Researcher: The target is the putative DNA-binding protein YizB from Actinomycetes: MDSDRRGQWLRGVLDICVLALLSKGESYGYQLAQALDAAGVGPIQGGTLYPVLLRLQKTGLVTAQWREGNAGPARKYYRLTDDGHAALRAGGSAWLTFVQPVNDIVTKGVTR

The starting design is an antibody Fv: VH: QITLKESGPTLVKPTQTLTLTCTFSGFDADDDDLMVSWIRQPPGKALEWLASIFGNDKKRYNPSLKSRLTVTKDTSKNQVVLTMTNMDPVDTATYYCARREDEGFDYWGQGTLVTVSS VL: DIQMTQSPSSLSTSVGDRVTITCRASQDIDHNLAWYQQKPGKAPKLLIYDADFLQSGVASRFSGSGSGTDFTFTISSLQPEDVATYFCQQSYRMPYTFGQGTKLEIK

Predicted starting complex, target first:
């Protein structure tokens, strides 16, 4: 099933995806889930996303703060720390280096 | 591990002031992501949100009860305190403190029943 | 204030049956809806938030759906331990408001 396959793949990379999204500015959980879905890596279940956010917060890579919008609901906004930016650079670079040979192998298999 | 516990009187006379204390652990009262709320439930009735306090000491109150409610926090004791004036028998309820971690109230105290009668 | 209306107010059904409870908001609340389970003498337990996000540690037989004003809570196969009262709650705007509850019993 395609959703099960995506889930298996995401277990290895979702934290990097979340760090990358937060590098563009602060966001909240529902908004992050929507951004992942729009990028083609969703849909993401909350039971998958929020444990990642909590882990990133506990390890000091993100911080969280409650904010009220003038016309919208109060939301818990997440923001990257300096350590979070460093983790994104290191983890993101490692992923990008790793995925290239995987893509090369897979491409040869499907074009045969 | 996050826990919350309510304490205070269980019997209050009409017109008296109720003071309830929420003592919590697993987070600090000055954490930027703190949101602790008081919610009550009259016997057999729906839950009613009363008030919330945030890590930056911002406070929000149910408009229908605002003139009777005060919420404060004590960072040295990891406590949030609710004061409700001019108690009436219709205020008989179980009073809960709860933390909103994500998009719902996911940590609740056990609740304390407060009975208002002569 | 945003009014939350649940249907039905009570429901009696058999183990293994599918259970459906609905919640209607008096105005558009997007996805800002949670579902809680409450057993007698206990505090509410969060099951579903943001209309369809399952809380960590909650059994997969529970689910939610909907947006805007009409929301549905489902138990795919009722278990004996699911006997409880279920509430919806909107988190779109303060004052946060709760549905009156649906009491679920087993025949």

How does it sit on the target?

Modeller: Every structure and outcome here is a prediction, and none rests on measured binding. Binder residues carry HC or LC for the heavy or light chain, numbered sequentially along each.

HC M35, F54 and R100 gather around target W66. HC D33 and E101 form salt bridges with target K76, HC E103 with target R75, and HC K58 and R60 with target E68. The light chain lies against target Y30, Y50 and P73. Each trial is compared with the template, the best design so far.

Researcher: I only have budget for variants that improve binding. Does HC E101W with LC Y49I qualify?

Modeller: It doesn't; predicted binding goes down. Tryptophan removes the charge that pairs HC E101 with target K76. Isoleucine lacks the hydroxyl by which LC Y49 bonds to the target G46 backbone, and the ring it rests on target Y50. The variant has no reliable pose, and either loss could be responsible.

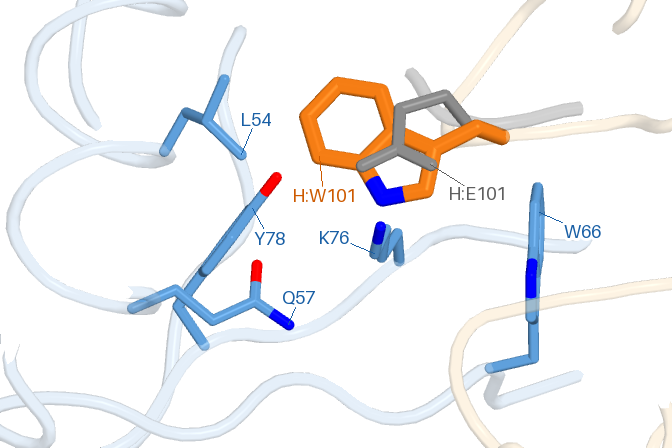
HC E101W is shown near target W66 and K76, with the old side chain gray, the new one orange and target residues blue. In every panel, a dashed line is a polar contact in that particular model; some don't hold up in repeat predictions, and the text doesn't count them.

Researcher: Would you expect HC M35W with HC E101I to destabilise the complex?

Modeller: Yes, it is likely destabilised severely. The acid facing target K76 goes again, and a bulky ring replaces the flexible methionine against target W66. Crowding may compound the lost salt bridge, but the new geometry is too uncertain to tell.

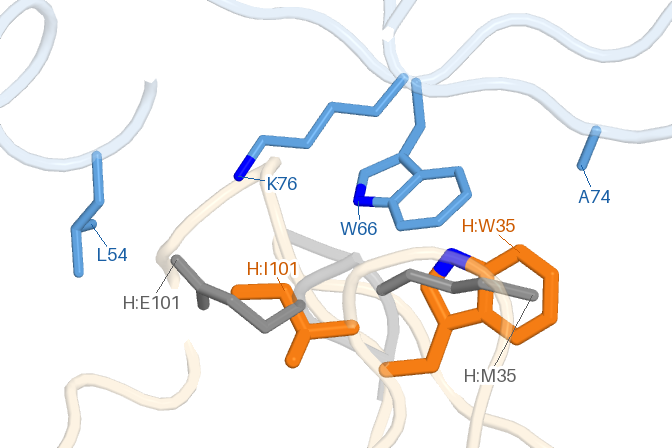
HC M35W and E101I are shown with target W66, A74 and K76.

Researcher: Would HC R60L disrupt binding?

Modeller: Yes, binding is predicted to weaken. Leucine still touches target E68 but cannot form arginine's salt bridge, and HC D32 and D33 lose their packing on target Q65 and A64. This suggests that the positive charge beside target E68 is useful.

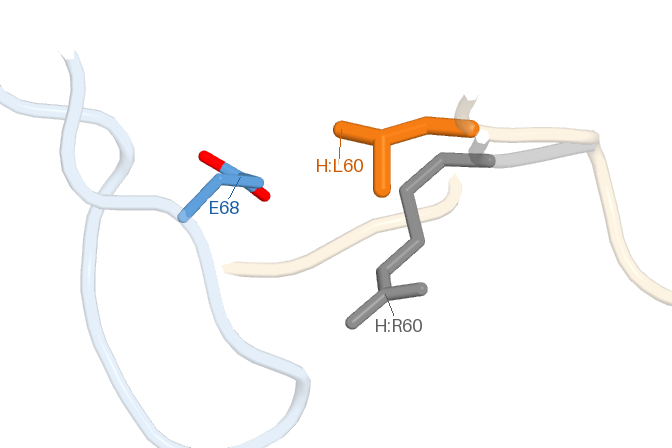
HC R60L is shown beside target E68.

Researcher: Would the HC L34D variant outcompete the template?

Modeller: No, it is expected to lose. The leucine only grazes target W66, and the variant cannot be placed with confidence. My inference is that this side chain supports its own loop, where a charge is a poor substitute for hydrocarbon.

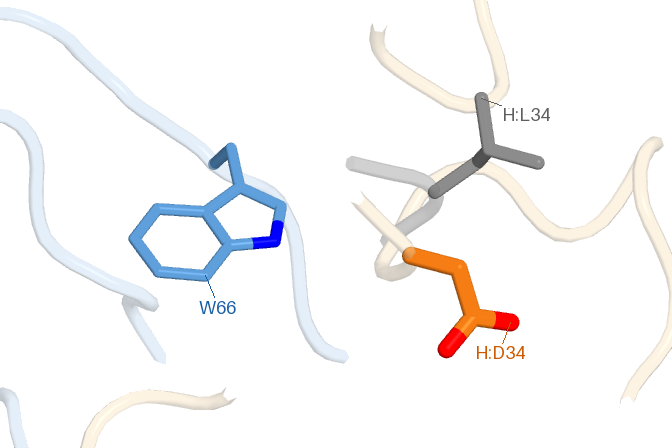
HC L34D is shown near target W66.

Researcher: Does HC L34V reduce how well the binder holds on?

Modeller: No, the modelled hold becomes firmer, and this is now the template. Valine also only grazes target W66, and HC E101 loses a backbone hydrogen bond to target K76, so the contacts don't explain the gain. A smaller hydrophobic residue may seat the loop better.

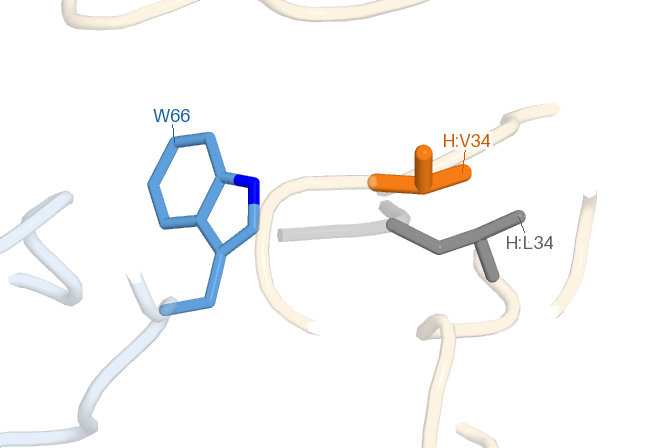
HC L34V is shown near target W66.

Researcher: Does HC K58E with HC R100Y earn a place in my budget?

Modeller: It doesn't; predicted binding falls sharply, with no dependable pose. At HC 58, a salt bridge to target E68 gives way to a charge that would probably repel it. At HC 100, a rigid ring replaces the flexible arginine against target W66. The trial cannot separate their effects.

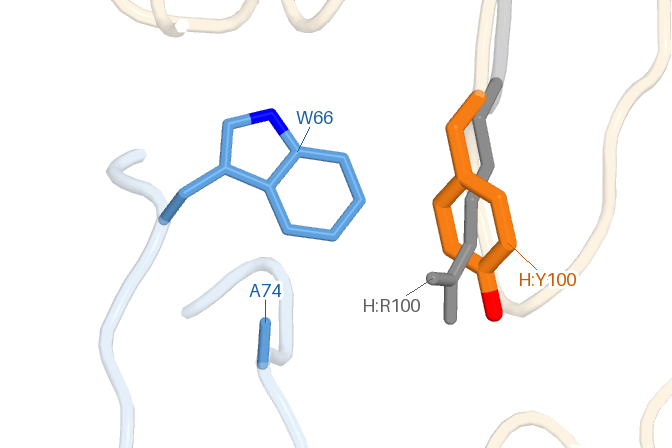
HC R100Y is shown with target W66 and A74.

Researcher: Would HC V34D with HC M35I make the complex less stable?

Modeller: Yes, much less stable in the prediction, and the arrangement is uncertain. Aspartate again puts a charge at the fringe of target W66, while branched isoleucine may fit that ring less well than methionine does. Only the aspartate has also been unfavourable alone.

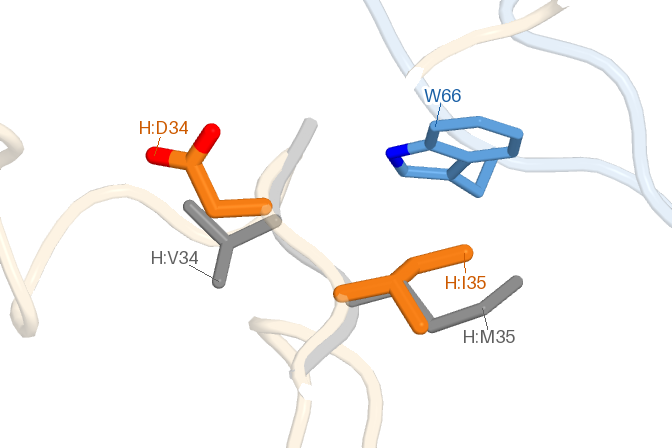
HC V34D and M35I are shown beside target W66.

Researcher: Would HC D28S with HC E103Q interfere with binding?

Modeller: No, the pair enhances predicted binding, and both changes join the template. HC 103 trades its salt bridge with target R75 for packing against target Y50. Its neighbour HC D102 gains contact with target K76 and a hydrogen bond to its backbone, and HC F54 reaches target E68. HC 28 has no lasting target contact before or after. Removing charges from these acidic loops may help them settle, but neither change can take the credit alone.

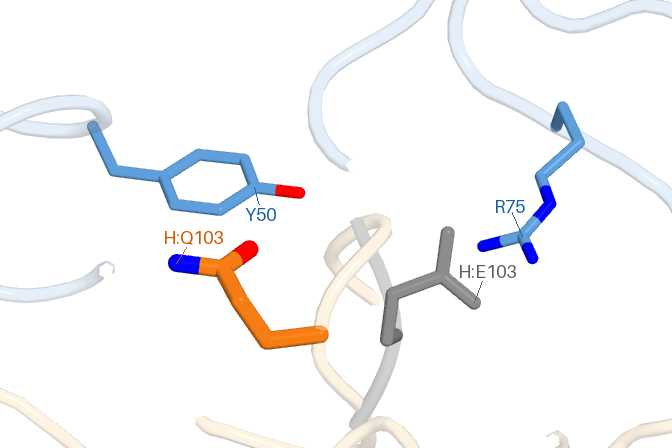
HC E103Q is shown with target Y50 and R75.

Researcher: Would a variant with HC V34I and M35F beat the template to the target?

Modeller: No, it is predicted to lose by a wide margin. HC 34 still skims target W66, and phenylalanine packs there as methionine did. Elsewhere, HC D32 leaves target Q65 and HC F54 leaves target E68, although HC D33 gains a salt bridge to target K76 and LC F53 gains packing. The extra bulk may shift the binder, but these mixed contacts don't explain so large a drop.

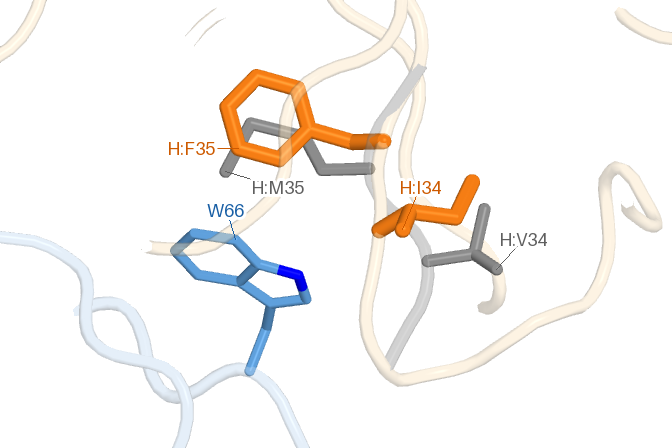
HC V34I and M35F are shown beside target W66.

Researcher: Does HC D33G with LC S91T loosen the hold?

Modeller: Yes, the computed hold is reduced. Glycine makes backbone hydrogen bonds with target A64 and W66, but gives up aspartate's hydrogen bond to target Q57 and its contacts with target K76. LC 91 loses a marginal touch on target P73. The missing aspartate seems the likelier cause, though it isn't isolated.

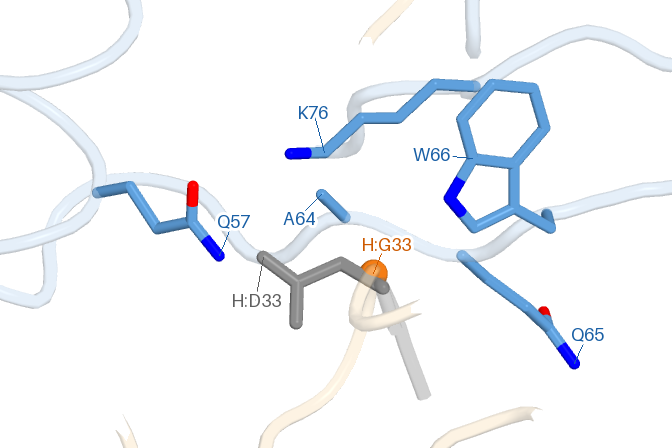
HC D33G is shown with target Q57, A64, W66 and K76.

Researcher: Does HC V34A with HC R100P qualify as an improvement?

Modeller: It doesn't; predicted binding is about flat, so the template stays. Alanine remains at the edge of target W66, and proline rests against that ring as arginine did. Nearby polar contacts appear, including a salt bridge from HC D33 to target K76, while HC D102 stops packing on that lysine. Arginine's charge at HC 100 seems dispensable, at least in this pairing.

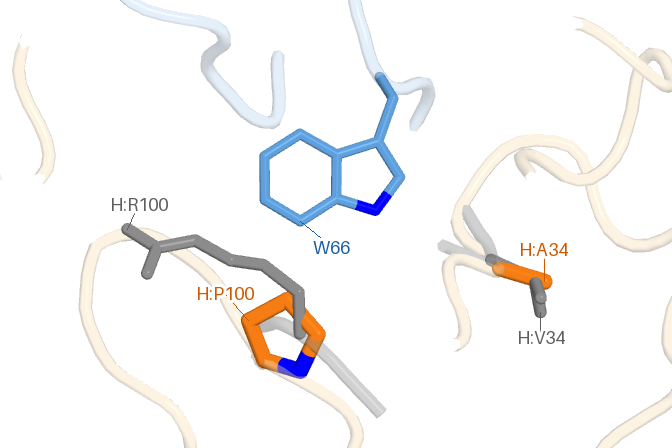
HC V34A and R100P are shown near target W66.

Researcher: Would you expect HC D102Y with LC M94H to destabilise the complex?

Modeller: Yes, that is the prediction. In the template, HC D102 hydrogen-bonds to target Y50 and the target K76 backbone, and forms a salt bridge with target R75. Tyrosine replaces all this with packing on target Y50. LC H94 gains a hydrogen bond to target E68, which methionine hardly reached, but this and new backbone bonds elsewhere apparently fail to compensate.

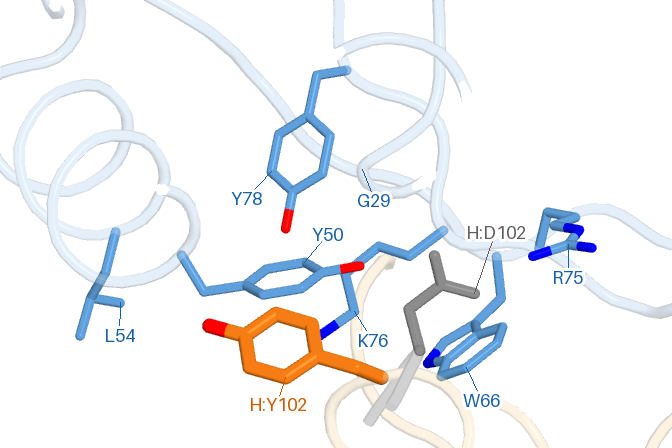
HC D102Y is shown with target Y50, R75 and K76.

Researcher: Would HC F54Y with HC D106Q disrupt binding?

Modeller: No, modelled binding is enhanced, and both changes enter the template. Tyrosine keeps the ring against target W66 and E68 and adds a hydrogen bond to that glutamate, a natural partner for a hydroxyl. That is a plausible cause, though removing the charge at HC 106 could contribute even without steady target contact.

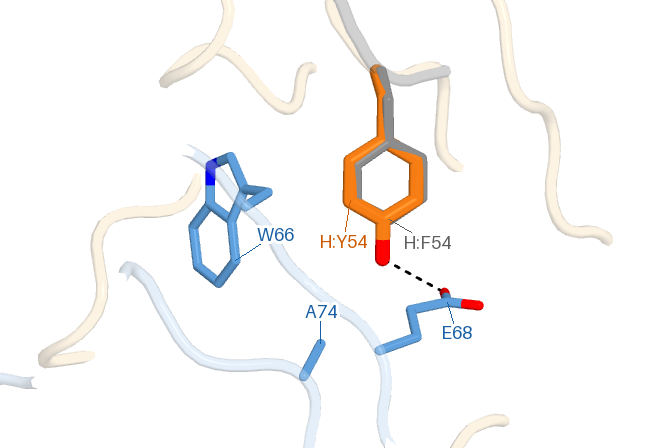
HC F54Y is shown with target W66, E68 and A74.

Researcher: Would the HC R100W variant outcompete the template?

Modeller: No, it is expected to lose heavily. Tryptophan still lies against target W66, but HC D102 loses its hydrogen bonds to target Y50 and the target K76 backbone, bonding to target Y78 instead. The large ring probably displaces the loop, so the cost appears at a nearby residue.

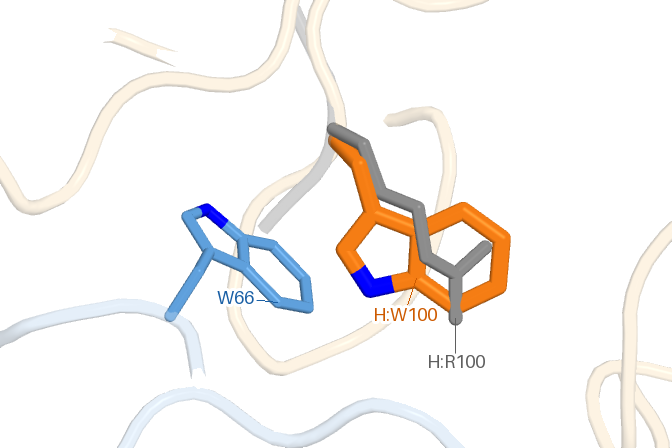
HC R100W is shown beside target W66.

Researcher: Does LC S56Y with LC Y92L weaken the hold?

Modeller: No, the predicted hold is essentially unaffected, and the template stays. LC Y56 lies against target G47 and P51, where serine only brushed the glycine. LC L92 keeps contact with target G72 but loses tyrosine's packing on target P73 and its hydrogen bond to the target A71 backbone. Gain and loss may cancel, or both may be small.

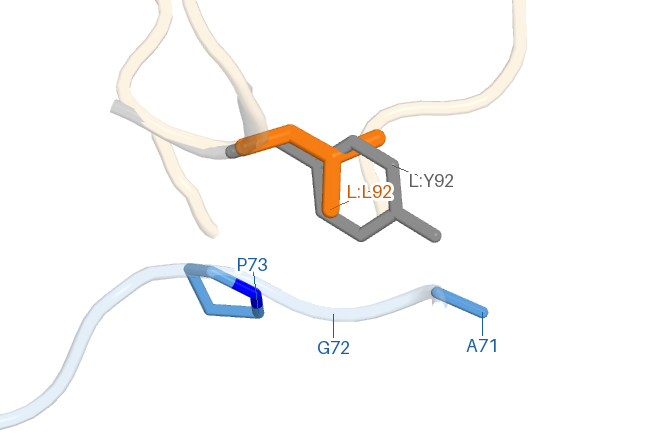
LC Y92L is shown with target A71, G72 and P73.

Researcher: Is HC R100S with LC F53W worth my budget?

Modeller: It isn't; computed binding stays about level, so neither change is kept. Serine still contacts target W66. The tryptophan extends its patch from target Y30 and A33 to G29 and G46, but LC L54 loses its backbone hydrogen bond with target G47, and HC Q103 moves from target Y50 to R75. The broader contact brings no evident net gain.

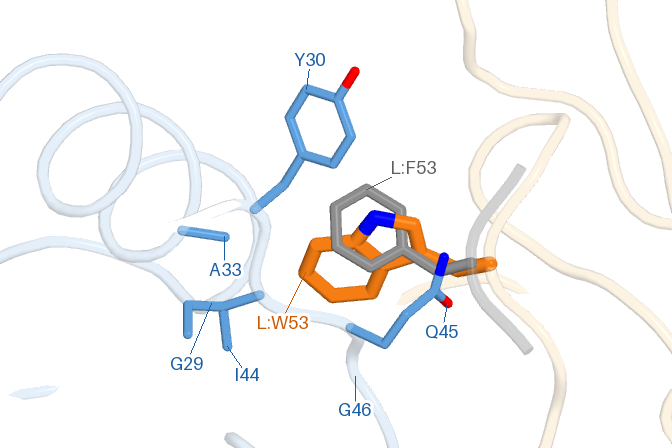
LC F53W is shown with target G29, Y30, A33 and G46.

Researcher: Which design ranks best overall?

Modeller: The one carrying HC D28S, L34V, F54Y, E103Q and D106Q, with the light chain unchanged. It is predicted to bind far better than the start, and its interface is modelled with confidence. Its sequence is: VH: QITLKESGPTLVKPTQTLTLTCTFSGFSADDDDVMVSWIRQPPGKALEWLASIYGNDKKRYNPSLKSRLTVTKDTSKNQVVLTMTNMDPVDTATYYCARREDQGFQYWGQGTLVTVSS VL: DIQMTQSPSSLSTSVGDRVTITCRASQDIDHNLAWYQQKPGKAPKLLIYDADFLQSGVASRFSGSGSGTDFTFTISSLQPEDVATYFCQQSYRMPYTFGQGTKLEIK

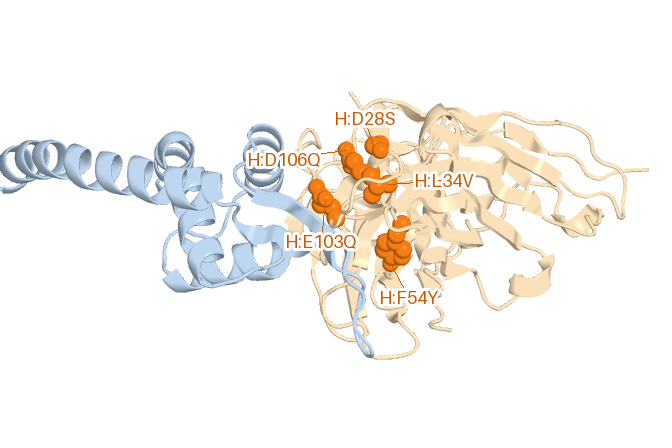
The whole final complex is shown with the target pale blue, the binder pale orange and the side chains that differ from the start as orange spheres.

Researcher: What does this target want from a binder?

Modeller: The predictions favour a close but uncrowded fit around target W66: methionine at HC 35, a compact hydrophobic residue such as valine at HC 34, and tyrosine at HC 54, which also bonds to target E68. HC 100 accepts arginine and, in paired changes, proline or serine.

They also favour a positive charge at HC 60 for target E68, and acids at HC 33, 101 and 102 around target K76, Q57 and Y50. Not every acid is needed, since the best design is neutral at HC 28, 103 and 106. Aromatic LC Y49, F53 and Y92 cover target Y50, Y30 and P73, though their individual worth is less clear.

The things to avoid are aspartate at HC 34, large rings at HC 35 or 100, an acid facing target E68, and removal of the acids around target K76. Single changes support the advice at HC 34, 60 and 100; the rest is inferred from paired changes and modelled contacts.